The starting design is a nanobody directed at a peptidase C39 domain-containing protein from the Microgenomates group. In the model it sits mainly on its CDR2 loop, against a largely hydrophobic patch of helix and loop, with support from CDR1, CDR3 and the framework.

Target sequence: MLSSQLISMKPIKQDNPLGCAVACAAFILRITYGESLNLFKNGRNKANSTGFLCKEIIAVLEQIGFKYEYKHVNGKTKKKIRRLNSIVFLRRSKRYPRGHYMVRSANNRWMDPWINFPNKEIEAGCRGRLPERPIYGILEIE

Starting nanobody sequence: DVQLVESGGGLVQPGGSLRLSCAASESISSFRFMAWYRQGPGEQRELVAVIYPRGFIIYADSVKGRFTISRDNAKNMVYLLMSNLRPEDTAVYYCNRNGEEPWGQGTQVTVSS

Predicted complex (target, then binder):
Amino acid sequence: MLSSQLISMKPIKQDNPLGCAVACAAFILRITYGESLNLFKNGRNKANSTGFLCKEIIAVLEQIGFKYEYKHVNGKTKKKIRRLNSIVFLRRSKRYPRGHYMVRSANNRWMDPWINFPNKEIEAGCRGRLPERPIYGILEIE
Amino acid sequence: DVQLVESGGGLVQPGGSLRLSCAASESISSFRFMAWYRQGPGEQRELVAVIYPRGFIIYADSVKGRFTISRDNAKNMVYLLMSNLRPEDTAVYYCNRNGEEPWGQGTQVTVSS
């Protein structure tokens, strides 16, 4: 049985300071960060400057064939963000001055593309709990 | 559980071609994606190509232009046509659905003169 040691979804680190959305899409699509970056319009420039809106992430996923929508996180959506392959946007805060995207992974964890923020030697990992309040959920339809 | 069976590997000279096949025991049209991975000696398993349900395809940079993934939903088959093979392509090739368990046994491809 060769597969059991390789079944975990490996975290994907962001390669650009504002590229957490790119890493989350890469994780969902099971491609590299670089391959994911190529799917975003003006992706390289935006990953180093503005980051990405929820609508831009949805556009990439829809291009591939997966329908998503984004919603405010509230009592009605709070359980939905915990579904596998949901993306959350964490509010801007002292910890995350530009906000931060993370994606729901297997085993009730969150994949964090920059788990050691703000260390410039970026590493990804998985967390049991969100490190900041989520304000948007990017949720697969159906 | 789905069963995935790879075949078509073998010994081939540099510049040669092979076609790998993957038979699935369930309808592949219901999966989020099908993919080929490979693992060379002493290396970690890496993505080679992925095909999504609506036909969108992504290749690893190392194989782009040389390899072609395709599928036959009616036969529950996925294929990897490998052309212009190089020694660096030597690996066990695995077919997979959704990036999840289970993995098949794999098929060995050896590119050597």

Residues are numbered sequentially along each chain, without an antibody numbering scheme. All structures and binding changes here are computed predictions, not measurements.

## Trial 1: Arg32 and Phe56

The binder's Arg32, in CDR1, rests on target Phe66 and forms a salt bridge with Glu140. Its Phe56, in CDR2, covers target Leu39, Gln63 and Ile64. With tyrosine in place of Arg32 and valine in place of Phe56, would binding suffer?

Prediction: Yes, severely. The model finds no reliable placement for the binder. Losing the charge or the broad ring could be responsible, but the paired changes cannot be separated.

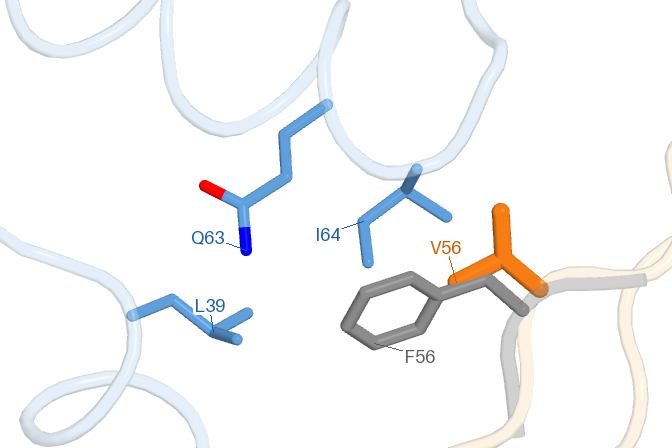
Valine in place of Phe56 near target Leu39, Gln63 and Ile64, with the old side chain gray, the new one orange and target residues blue. In every panel, a dashed line is a polar contact in that particular model; the description keeps to bonds found in a majority of the models.

## Trial 2: Tyr52

The binder's Tyr52, in CDR2, hydrogen-bonds to the backbone of target Leu29 and lies against Leu29, Ile64 and Phe66. How would isoleucine in its place change engagement with the target?

Prediction: It weakens engagement greatly, leaving the pose uncertain. Isoleucine is shorter and has no hydroxyl, so it probably cannot anchor the loop here.

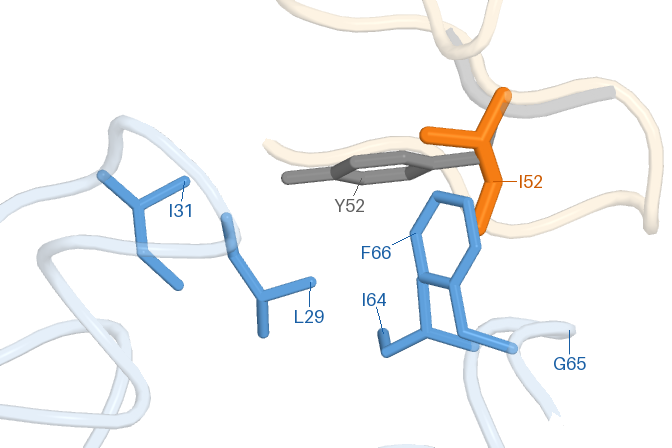
Isoleucine in place of Tyr52, overlaid on the earlier pose, with target Leu29, Ile64 and Phe66.

## Trial 3: Arg32

With lysine in place of Arg32, the partner of target Phe66 and Glu140, is binding better or worse than in the best design so far?

Prediction: Worse. Lysine keeps both contacts, while binder Ile58 gains target Leu39 and binder Asn98 gains a backbone hydrogen bond with target Arg30. These contacts do not explain the decline, though arginine's flat, charged tip may fit better.

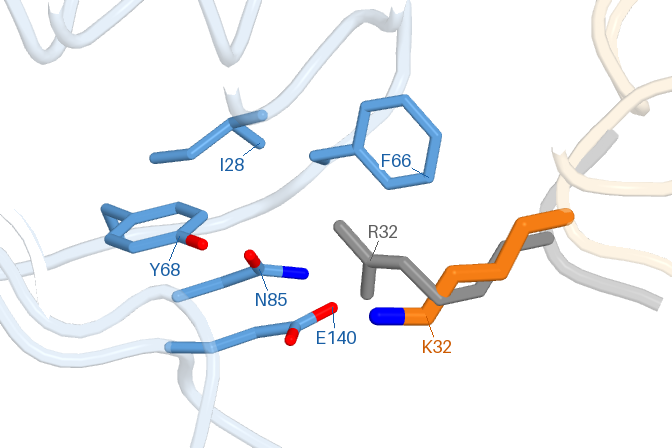
Lysine in place of Arg32, with target Phe66 and Glu140.

## Trial 4: Pro53

The binder's Pro53, in CDR2, touches target Phe66. If lysine took its place, would binding suffer?

Prediction: No, it would improve. Lys53 makes no lasting target contact, so the gain has no direct explanation. Removing the rigid proline may let the loop settle better. Lys53 is carried forward.

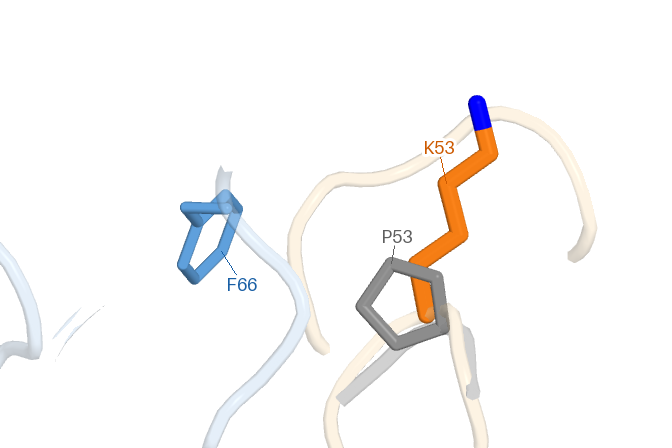
Lysine in place of Pro53, with target Phe66.

## Trial 5: Phe33

The binder's Phe33, in CDR1, leans on target Arg30. How would methionine in its place change engagement?

Prediction: It strengthens engagement. Met33 keeps Arg30 and also reaches Leu29, probably because a flexible chain follows this surface better than a rigid ring. Met33 is kept.

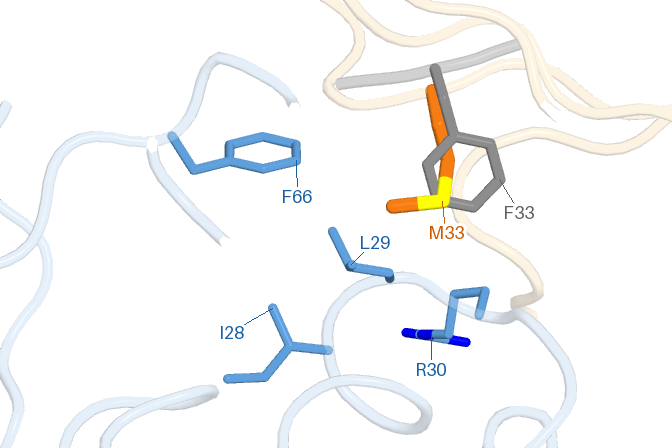
Methionine in place of Phe33, with target Leu29 and Arg30.

## Trial 6: Ile58

The binder's Ile58, in CDR2, sits against target Ile31 and Glu35 in the starting model. Does tyrosine in its place leave binding better or worse?

Prediction: Much worse, with no dependable pose. The large ring plausibly crowds a space suited to a compact hydrophobic side chain.

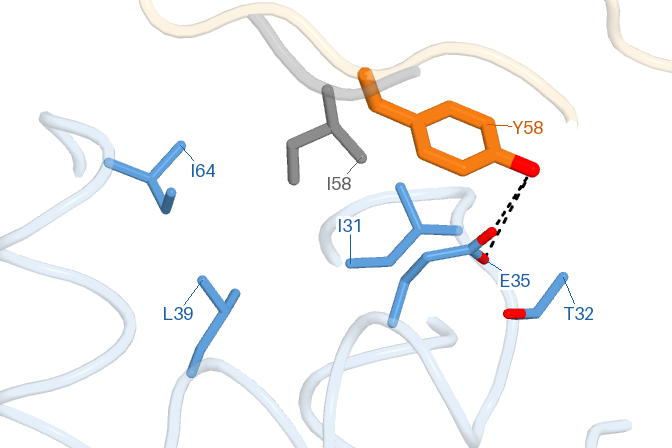
Tyrosine in place of Ile58, with target Ile31, Glu35 and Leu39.

## Trial 7: Arg54 and Phe56

In the best design so far, CDR2's Arg54 touches target Gly65, and Phe56 touches Ile64. With lysine in place of Arg54 and serine in place of Phe56, would binding suffer?

Prediction: No, it would improve. Lys54 still meets Gly65, while Ser56 stays against Ile64 and hydrogen-bonds to the backbone of Gln63 and Ile64. A small hydroxyl-bearing residue could suit this helix end, although neither change can be credited alone. Both are carried forward.

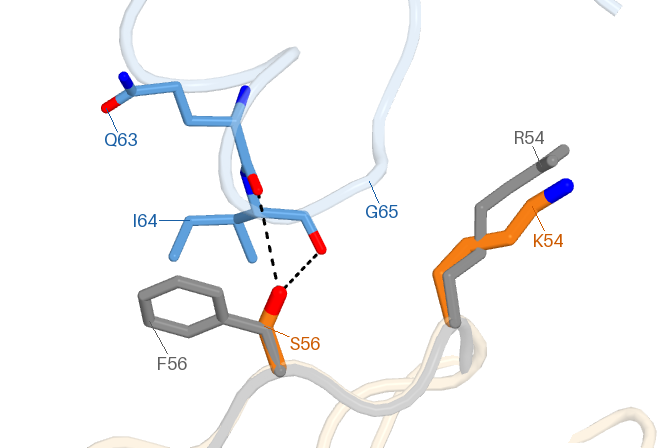
Serine in place of Phe56 and lysine in place of Arg54, with target Gln63, Ile64 and Gly65.

## Trial 8: Tyr52 and Tyr59

The binder's Tyr52 bonds to target Leu29 and packs against Ile64 and Phe66, while Tyr59, also in CDR2, only grazes Glu35. How would isoleucine in place of Tyr52 and threonine in place of Tyr59 change engagement?

Prediction: They weaken it sharply, and no trustworthy pose emerges. Isoleucine alone did likewise in trial 2, so it is the likelier cause.

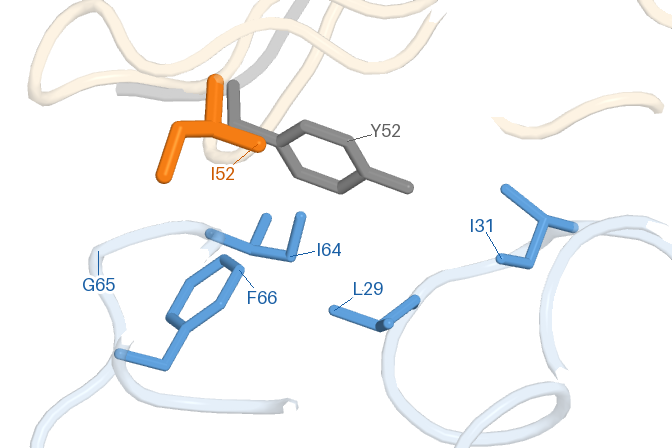
Isoleucine in place of Tyr52, with target Leu29, Ile64 and Phe66.

## Trial 9: Ser56

The binder's Ser56 hydrogen-bonds to the backbone of target Gln63 and Ile64. Does aspartate in its place leave binding better or worse?

Prediction: Far worse. Asp56 still touches Ile64, but the hydrogen bonds disappear. Charged aspartate cannot donate such bonds, and backbone carbonyl oxygens at the helix end probably repel it.

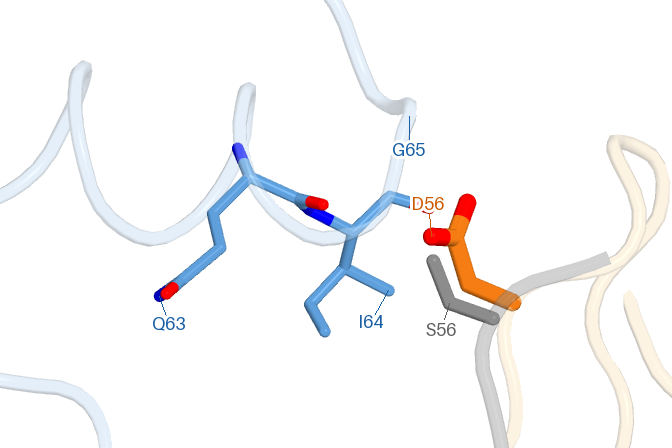
Aspartate in place of Ser56, with target Gln63, Ile64 and Gly65.

## Trial 10: Arg32 and Tyr59

The binder's Arg32 meets target Phe66 and Glu140, and Tyr59 brushes Glu35. With tyrosine in place of Arg32 and aspartate in place of Tyr59, would binding suffer?

Prediction: Yes, badly. Tyr32 hydrogen-bonds to the backbone of target Ile28 and touches Ile28, Arg30 and Phe66, but the salt bridge is gone. Asp59 holds no contact. The lost bridge may matter, as may an added negative charge near Glu35.

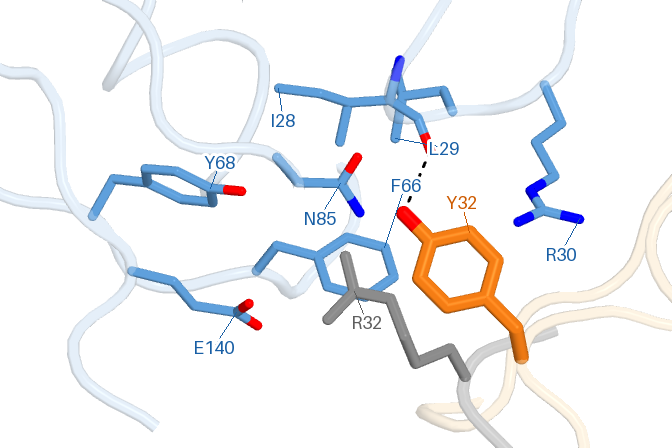
Tyrosine in place of Arg32, with target Ile28, Arg30, Phe66 and Glu140.

## Trial 11: Tyr52

How would phenylalanine in place of Tyr52, which bonds to target Leu29 and packs against Leu29, Ile64 and Phe66, change engagement?

Prediction: It weakens engagement greatly. The ring keeps its packing partners, but the hydrogen bond is lost. Only the hydroxyl has been removed, which strongly suggests that this bond anchors the interface.

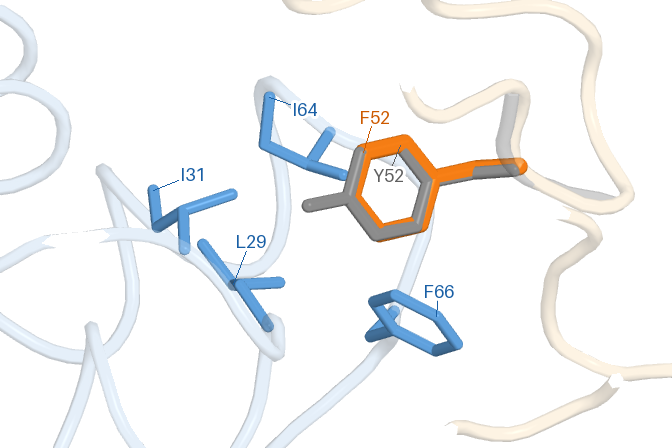
Phenylalanine in place of Tyr52, with target Leu29, Ile64 and Phe66.

## Trial 12: Met33

The binder's Met33 lies against target Leu29 and Arg30. Does tryptophan in its place leave binding better or worse?

Prediction: Much worse. Trp33 touches only Arg30. In CDR3, binder Gly99 gains a backbone hydrogen bond with Arg30, but binder Glu100 loses its salt bridge to that residue. As with phenylalanine, a ring seems unable to reach Leu29, and this bulkier one may also displace Arg30.

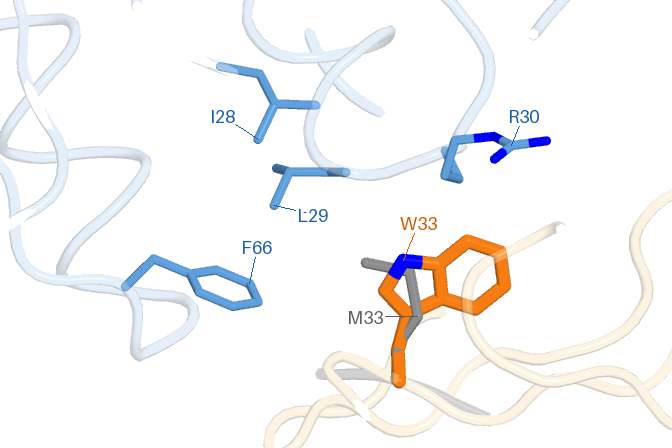
Tryptophan in place of Met33, with target Leu29 and Arg30.

## Trial 13: Arg32

The binder's Arg32 still meets target Phe66 and Glu140. If lysine took its place in the best design so far, would binding suffer?

Prediction: Yes, as in trial 3. Both contacts again survive, suggesting that arginine's shape matters as well as its charge.

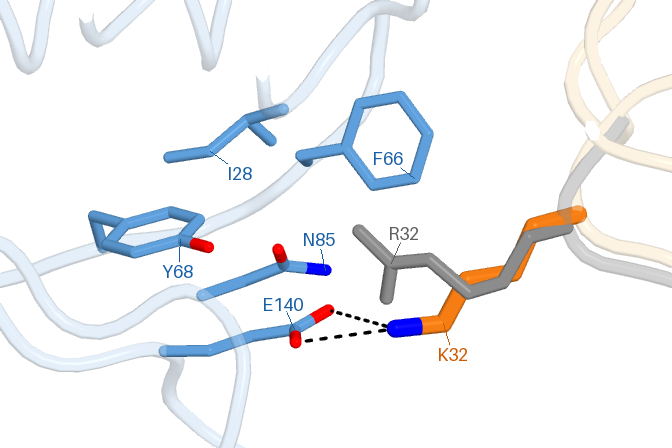
Lysine in place of Arg32, with target Phe66 and Glu140.

## Trial 14: Tyr59

How would phenylalanine in place of the binder's Tyr59, which skims target Glu35, change engagement?

Prediction: It leaves engagement about the same. Phe59 makes the same faint contact, so this hydroxyl apparently contributes little. Tyr59 stays.

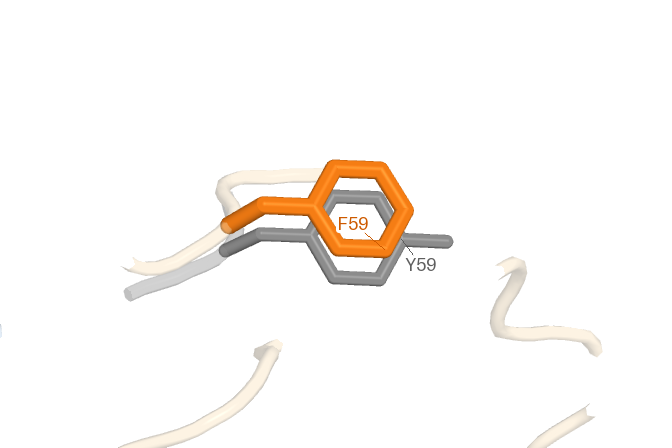
Phenylalanine in place of Tyr59, with no target residue near enough to draw.

## Trial 15: Tyr52 and Tyr59

The binder's Tyr52 bonds to the backbone of target Leu29, and Tyr59 grazes Glu35. Do phenylalanine in place of Tyr52 and leucine in place of Tyr59 leave binding better or worse?

Prediction: Far worse. Phe52 keeps the packing without the hydrogen bond, and Leu59 hardly reaches Glu35. Given trial 11, the missing hydroxyl at position 52 is probably enough to explain this.

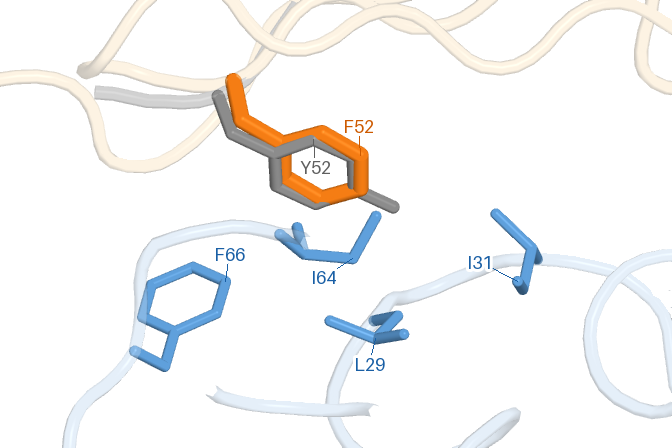
Phenylalanine in place of Tyr52, with target Leu29, Ile64 and Phe66.

## Trial 16: Tyr52 and Ser56

The binder's Tyr52 bonds to the target backbone at Leu29, and Ser56 does so at Gln63 and Ile64. With phenylalanine in place of Tyr52 and valine in place of Ser56, would binding suffer?

Prediction: Yes, heavily. Both positions keep their packing and lose their hydrogen bonds. Phe52 is very damaging alone, so valine's share is unknown.

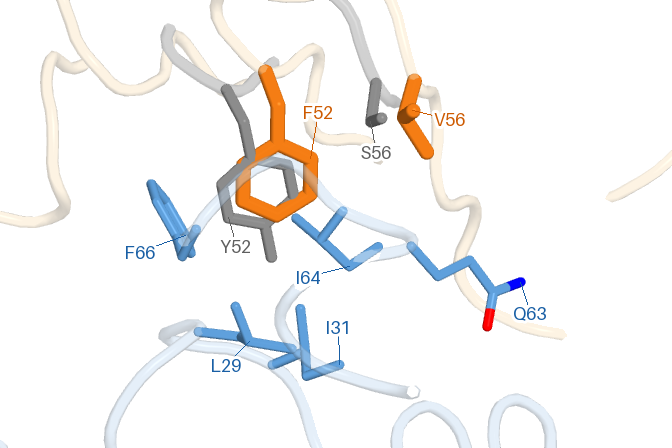
Phenylalanine in place of Tyr52 and valine in place of Ser56, with target Leu29, Gln63, Ile64 and Phe66.

## What the predictions favor

The best design overall comes from trial 7 and carries Met33, Lys53, Lys54 and Ser56. Its interface is confidently modelled, and it is predicted to bind far better than the starting design.

Final nanobody sequence: DVQLVESGGGLVQPGGSLRLSCAASESISSFRMMAWYRQGPGEQRELVAVIYKKGSIIYADSVKGRFTISRDNAKNMVYLLMSNLRPEDTAVYYCNRNGEEPWGQGTQVTVSS

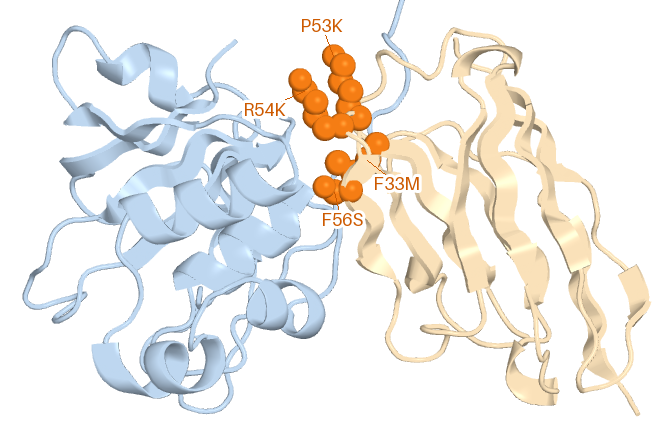
The final complex, with the target pale blue, the binder pale orange and side chains that differ from the start as orange spheres.

The predictions favor hydrophobic packing across target Leu29, Ile31, Ile64 and Phe66, secured by hydrogen bonds to the target backbone. Binder position 52 needs tyrosine, apparently for both its ring and its hydroxyl. Serine at 56, introduced together with lysine at 54, supplies further backbone bonds. Flexible methionine suits 33, compact isoleucine suits 58, and lysine is preferred to proline at 53. Salt bridges complete the interface, from binder Arg32 to target Glu140 and from binder Glu100 to target Arg30.

The predictions weigh against bulky rings at 33 or 58, aspartate at 56 and even the conservative lysine at 32. A hydroxyl appears dispensable at the peripheral position 59, but its removal at 52 is the change to avoid most consistently.